Interviewer: The target is a BolA family transcriptional regulator from Candidatus Paracaedibacteraceae: MGKIKDIIIEKLQTHLHPTLLKVQDDSSKHAGHADAGEETHFRIIIQSSALHGLSRVAAHQRIYQILDDELKTTVHALAIQIRSSQ

The starting nanobody, numbered sequentially, is: QVQLQESGGGLVQAGGSLRLSCAASGSGFRILTMGWYRQAPGKQRELVAAISSGGRTDYANSVKGRFTISRDNAANTVYLQMNSLKPEDTAVYYCNVIASVTDSTSENYWGQGTQVTVSS

Predicted complex (target, then binder):
Amino acid sequence: MGKIKDIIIEKLQTHLHPTLLKVQDDSSKHAGHADAGEETHFRIIIQSSALHGLSRVAAHQRIYQILDDELKTTVHALAIQIRSSQ
Amino acid sequence: QVQLQESGGGLVQAGGSLRLSCAASGSGFRILTMGWYRQAPGKQRELVAAISSGGRTDYANSVKGRFTISRDNAANTVYLQMNSLKPEDTAVYYCNVIASVTDSTSENYWGQGTQVTVSS
């Protein structure tokens, strides 16, 4: 039951209207680490016209801003892969 | 795996109405977001409307007040009621679903599209 995963999906859908979105909970790859837990590490693959033309830094910043609440509480790391429409 | 079946497209005169339906089928998934995008020739695919599992809706500005999205969670079906249709609404309409396919992974799925043509 991926509660945080579901929130990430809904927020990204609402703010960025992506044409490609995959969100993967990678937390099991960090099991045994001091800051590891459930729903702490995510990989995001996203394609969105709302990110078109932004620098990689600006696009990452936009996504971090959308997910600010989750990053302040449960999520420790995001690995973000932005796909071009071409 | 998730399979999507769209229906309800067609030819209609300006000012008319159409209702699109999209049923999601398959096993081993939980649906999060359902919605509709559209693509006119030579243009990028754009959001029309989306609805969350909790019923929160989102609409493109160009369709607000004219289109209504709804879903039937028991039937895994999303609907788009399109009223006051205009020629600029002419496009292929695509059903989009975001689903959890494993405990750790969620991703989007697309239908094959249904043509909506609005004649003046």

Designer: All structures and binding effects here are model predictions, not experimental findings.

Interviewer: The first step is S106M+E107F, in CDR3. Ser106 hydrogen-bonds to target Lys5 and pairs backbones with Val23, while Glu107 rests against target Lys22. Does the nanobody bind better?

Designer: No, it is predicted to be far worse, with no reliable pose. Two bulky hydrophobic groups may fit poorly beside these lysines, though I can't separate their effects.

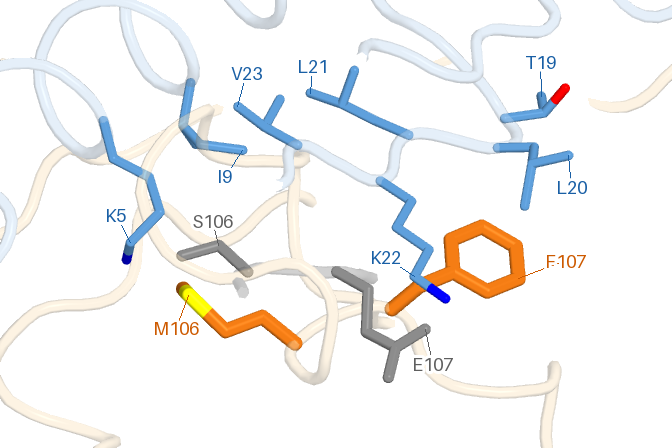
S106M+E107F laid onto the parent's pose near target Lys5, Lys22 and Val23, with old side chains gray, new ones orange and target residues blue. Dashes in these pictures mark polar contacts in a single prediction; the text counts only contacts that most of the models share.

Interviewer: In T33N+S52E, Thr33 in CDR1 grazes target Gln13, and Ser52 in CDR2 grazes target Glu10. Should I worry about binding?

Designer: Yes, predicted binding falls sharply, and no convincing complex forms. The new glutamate might repel target Glu10.

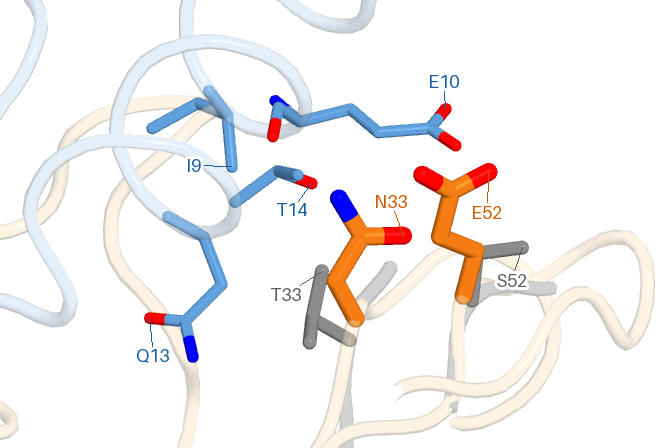
T33N+S52E laid onto the parent's pose near target Glu10 and Gln13.

Interviewer: Asp58 in CDR2 hydrogen-bonds to target His17. True or false: D58N favors binding.

Designer: False; it is predicted to disfavor binding strongly, leaving the pose uncertain. Losing the charge may weaken the histidine contact, which this parent sequence perhaps depends on.

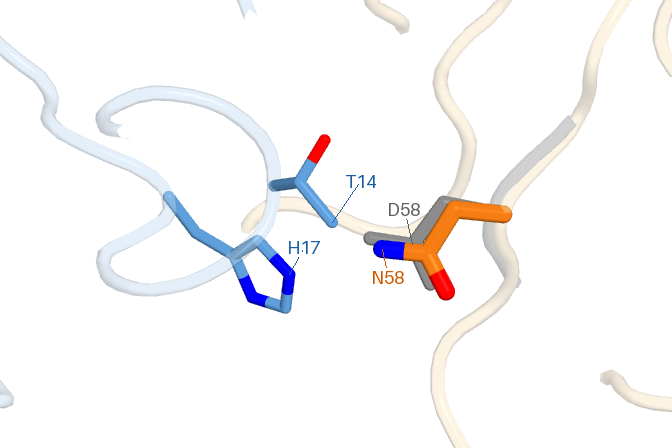
D58N laid onto the parent's pose near target Thr14 and His17.

Interviewer: Take I98T+D103W+T105D, in CDR3. Ile98 packs against target Ile9 and Gln13, Asp103 skims the target's N-terminus, and Thr105 leans on target Lys22. Favorable or unfavorable?

Designer: Unfavorable, by prediction. Thr98 keeps the packing and hydrogen-bonds to target Gln13, but Trp103 finds no steady partner and Asp105 hardly reaches the target. New hydrogen bonds to target Glu10 apparently don't offset losing its salt bridge with binder Arg56, and binder Ser100's bond to target Lys5.

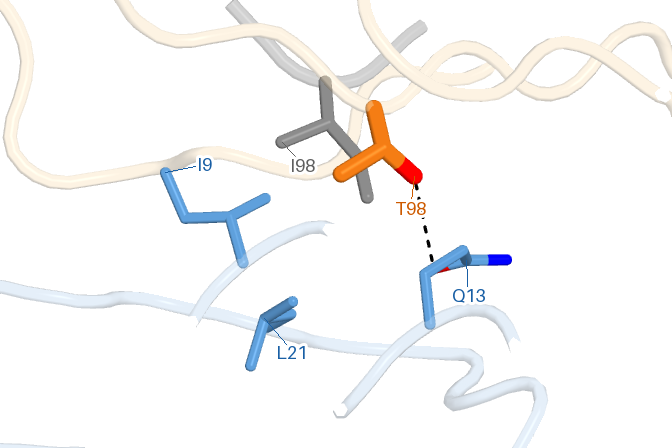
I98T beside target Ile9, Gln13 and Leu21.

Interviewer: In S52H+D103G+S104D, Ser52 and Asp103 make only glancing contacts, while Ser104 pairs backbones with target Asp25. Is binding better?

Designer: No, about the same in the model. His52 packs against target Glu10 and Gln13, Gly103 brushes target Lys5, and Asp104 keeps the backbone bond despite the like charge nearby. Binder Asp58 and Ser100 lose their hydrogen bonds, so gains and losses may cancel.

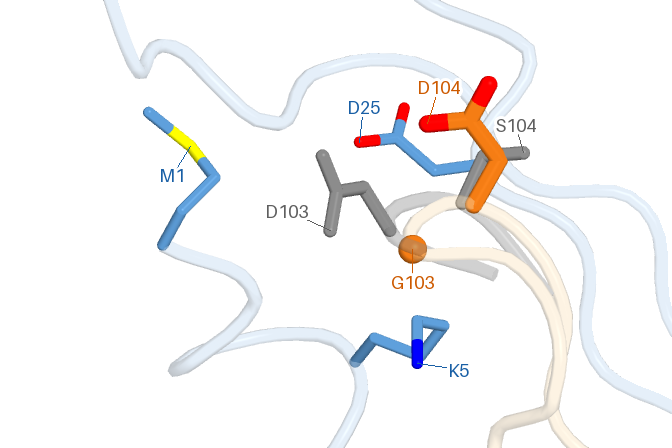
D103G+S104D beside target Met1, Lys5 and Asp25.

Interviewer: Next is S52N+S100K+N108V. Ser52 skims target Glu10, Ser100 bonds to target Lys5, and Asn108 in CDR3 bonds to the backbone of target Thr19 and Leu21. Could this wreck binding?

Designer: Yes, it is predicted to be much worse, without a dependable pose. Lys100 would face another positive charge and valine cannot make asparagine's side-chain bonds, but neither effect is isolated.

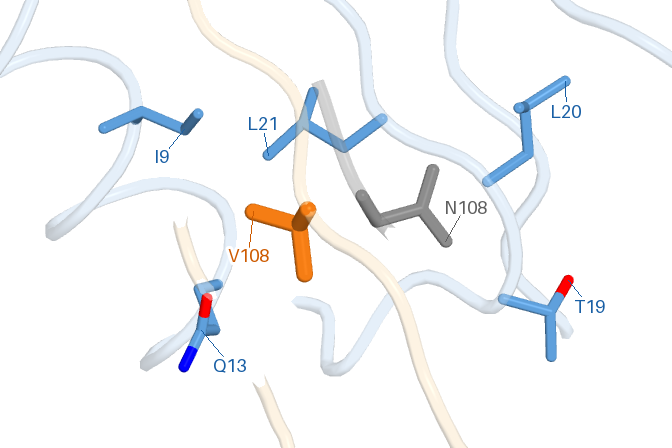
N108V beside target Thr19, Leu20 and Leu21.

Interviewer: Arg30 in CDR1 forms a salt bridge with target Asp6, but also sits near the like-charged Lys5. True or false: R30S favors binding.

Designer: False; predicted binding drops steeply, and the pose becomes unreliable. The salt bridge probably outweighs the repulsion.

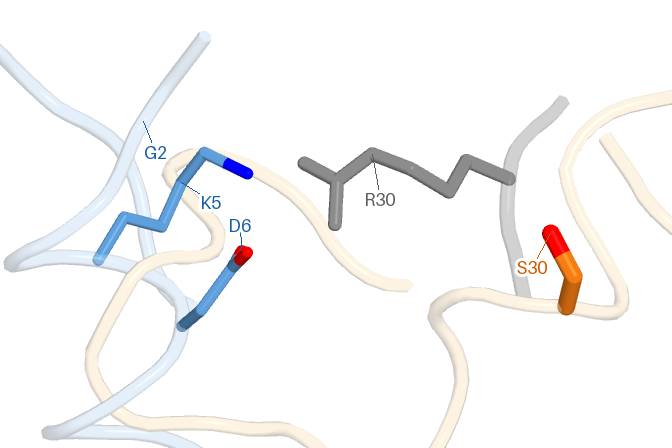
R30S laid onto the parent's pose near target Lys5 and Asp6.

Interviewer: Is T33I favorable or unfavorable? Thr33 only just reaches target Gln13.

Designer: Favorable in the model, so it enters the parent sequence. Ile33 packs against target Glu10 and Gln13, and framework Tyr37 gains packing with target Pro18. Even polar residues have nonpolar stems, which the larger isoleucine probably covers better.

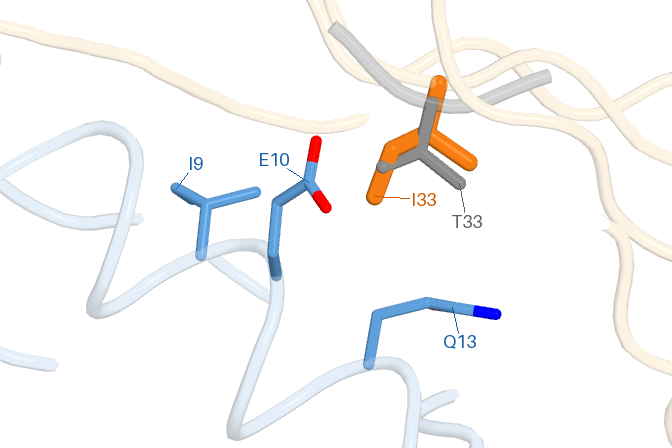
T33I beside target Ile9, Glu10 and Gln13.

Interviewer: Leu32 in CDR1 lies against target Asp6 and Ile9. Does L32Y bind better?

Designer: No, far worse by prediction, with no trustworthy pose. The aromatic ring may be too large for the space against this helix.

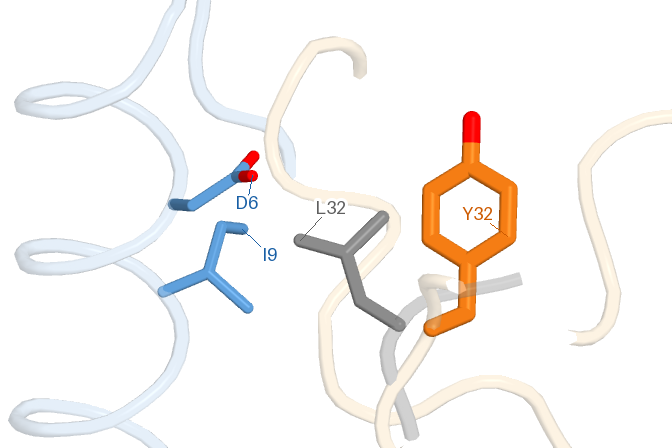
L32Y laid onto the parent's pose near target Asp6 and Ile9.

Interviewer: L32P+N108M changes that same leucine, along with the asparagine that bonds to the target's strand backbone. Should I be worried?

Designer: No, it should enhance predicted binding, and both replacements are kept. Pro32 packs only against target Asp6. Met108 retains the backbone pairing with target Leu21 and lies along Pro18 through Leu21. That broader packing may repay the lost hydrogen bonds, including binder Tyr37's to target Gln13, though proline could contribute too.

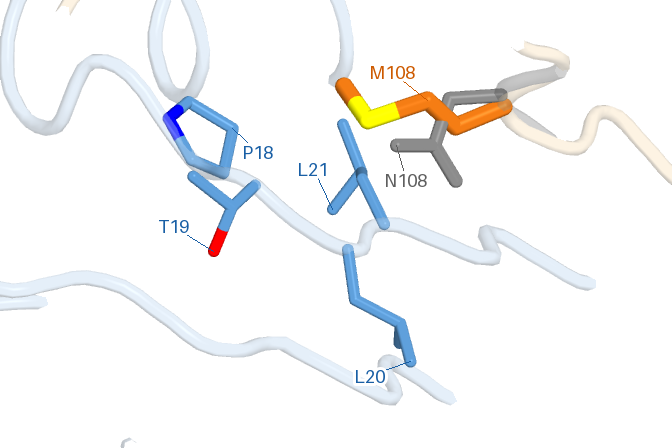
N108M beside target Pro18, Thr19, Leu20 and Leu21.

Interviewer: In A50P+S52D+S104A, Ala50 in CDR2 and Ser52 graze target Gln13 and Glu10 respectively, and Ser104 pairs with target Asp25. True or false: this favors binding.

Designer: False; the prediction is worse. Pro50 adds no contact and Ala104 keeps the backbone bond, while binder Asp58 loses target His17. Asp52 puts a negative charge beside target Glu10, a plausible cause.

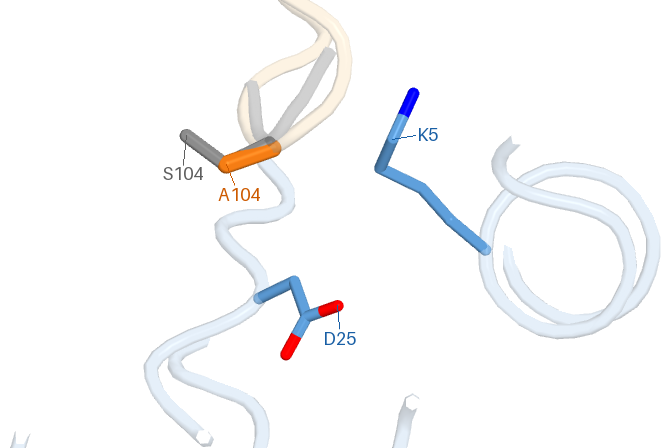
S104A beside target Lys5 and Asp25.

Interviewer: What about S52N+R56N? In the current parent sequence, both CDR2 residues only brush target Glu10. Favorable or unfavorable?

Designer: Neither; it looks neutral in the model. Asn52 stays marginal, Asn56 has no steady contact, and binder Ile33 picks up target Ile9. There was probably little to lose.

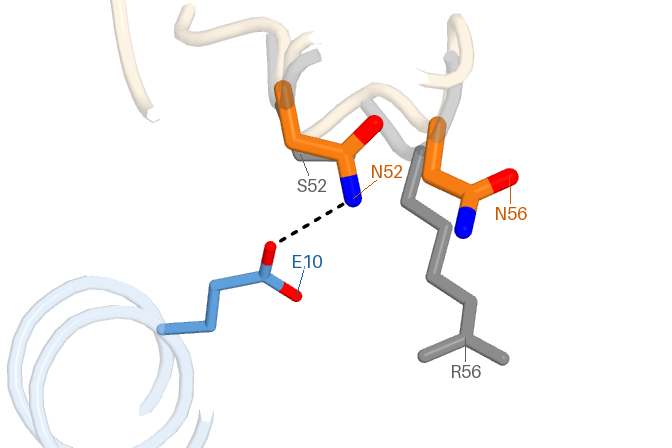
S52N+R56N beside target Glu10.

Interviewer: In F29I+D58N+S100D, Phe29 in CDR1 has no steady target contact, Asp58 bonds to target His17, and Ser100 bonds to target Lys5. Does it bind better?

Designer: Yes, it is predicted to, and all three join the parent sequence. Asp100 forms a salt bridge with target Lys5, and binder Glu107 gains one with target Lys22. Asn58 switches to target Gln13, while Ile29 stays off the interface. Charge pairing is the likeliest benefit. D58N fared badly alone, so its effect seems to depend on the surrounding sequence.

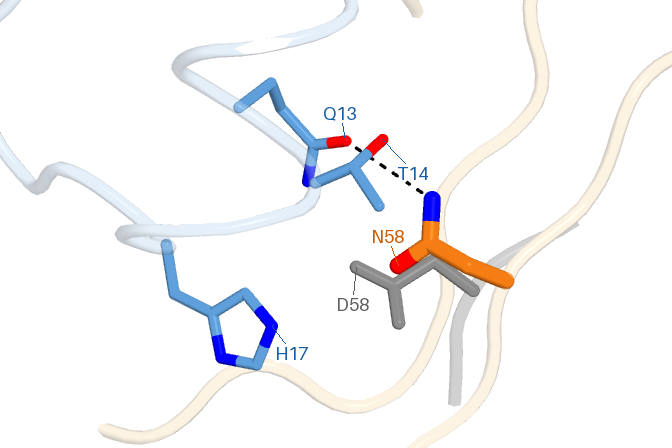
D58N beside target Gln13, Thr14 and His17.

Interviewer: Now D103M+S106P. Asp103 brushes target Lys5, while Ser106 bonds to that lysine and to target Val23's backbone. Is binding at risk?

Designer: Yes, it is predicted to worsen greatly. Met103 has no steady partner. Pro106 packs against target Lys5 and Ile9 and keeps a backbone bond, but lacks serine's hydroxyl. Binder Asp100's salt bridge and Ser104's backbone pairing also vanish, suggesting a distorted loop.

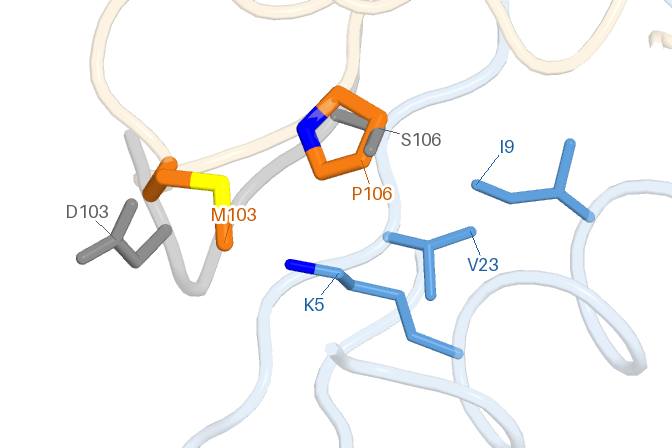
D103M+S106P beside target Lys5, Ile9 and Val23.

Interviewer: In P32L+I33G+I98L, Pro32 now just grazes target Asp6, Ile33 packs against target Glu10 and Gln13, and Ile98 against target Ile9 and Gln13. True or false: this favors binding.

Designer: False; modelled binding is far worse. Leu32 packs against target Asp6 and Leu98 also reaches target Leu21, but Gly33 hardly touches anything. Binder Asn58's hydrogen bond and Glu107's salt bridge go too. I suspect the missing side chain at 33, given T33I's effect alone.

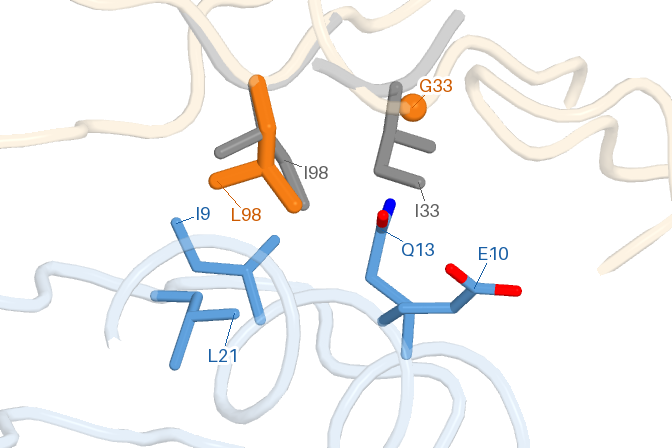
I33G+I98L beside target Ile9, Glu10, Gln13 and Leu21.

Interviewer: For S104T+M108Q, Ser104 pairs with target Asp25 and Met108 covers target Pro18 through Leu21. Favorable or unfavorable?

Designer: Neither; predicted binding is about the same, so the parent sequence stays. Both backbone pairings survive. Gln108 keeps most of the packing and adds hydrogen bonds to the target's backbone, perhaps balancing the loss of binder Glu107's salt bridge.

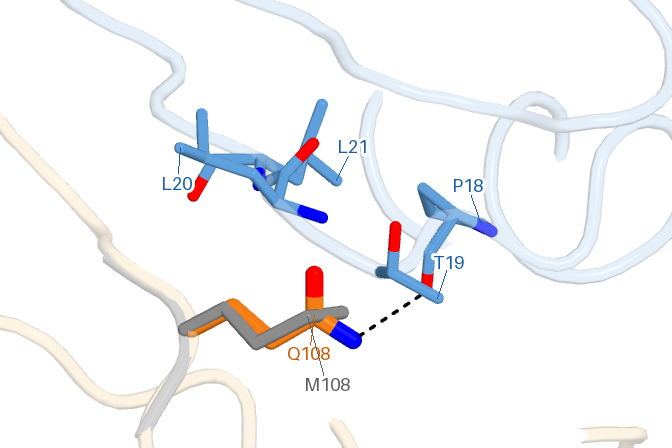
M108Q beside target Pro18, Thr19, Leu20 and Leu21.

Interviewer: Which design comes out best overall?

Designer: The one carrying F29I+L32P+T33I+D58N+S100D+N108M, predicted to bind far better than the start, with a confident interface: QVQLQESGGGLVQAGGSLRLSCAASGSGIRIPIMGWYRQAPGKQRELVAAISSGGRTNYANSVKGRFTISRDNAANTVYLQMNSLKPEDTAVYYCNVIADVTDSTSEMYWGQGTQVTVSS

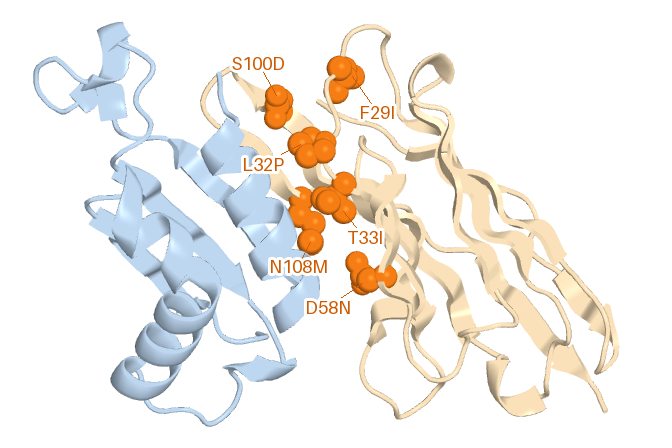
The final complex, target pale blue and binder pale orange, with side chains that differ from the start as orange spheres.

Interviewer: What does this target want from a binder?

Designer: The predictions favor a CDR3 that runs along the target's strand, with binder positions 104, 106 and 108 pairing backbones with target Asp25, Val23 and Leu21. Position 104 keeps its bond with several side chains, 106 seems best left as serine, and 108 suits a long methionine or glutamine. Framework Tyr37, Leu47 and Trp110 hold the target's His17 to Thr19 stretch.

Against the target's helix, they favor isoleucine at binder positions 33 and 98, with Asn58 bonding to target Gln13. Charges should be complementary: binder Arg30 to target Asp6, Asp100 to Lys5, Glu107 to Lys22 and, less critically, Arg56 to Glu10.

They argue against removing binder Arg30 or putting tyrosine at 32. Less certainly, since these came with other replacements, they disfavor glycine at 33, acids at 52, lysine at 100, and methionine or proline at 106.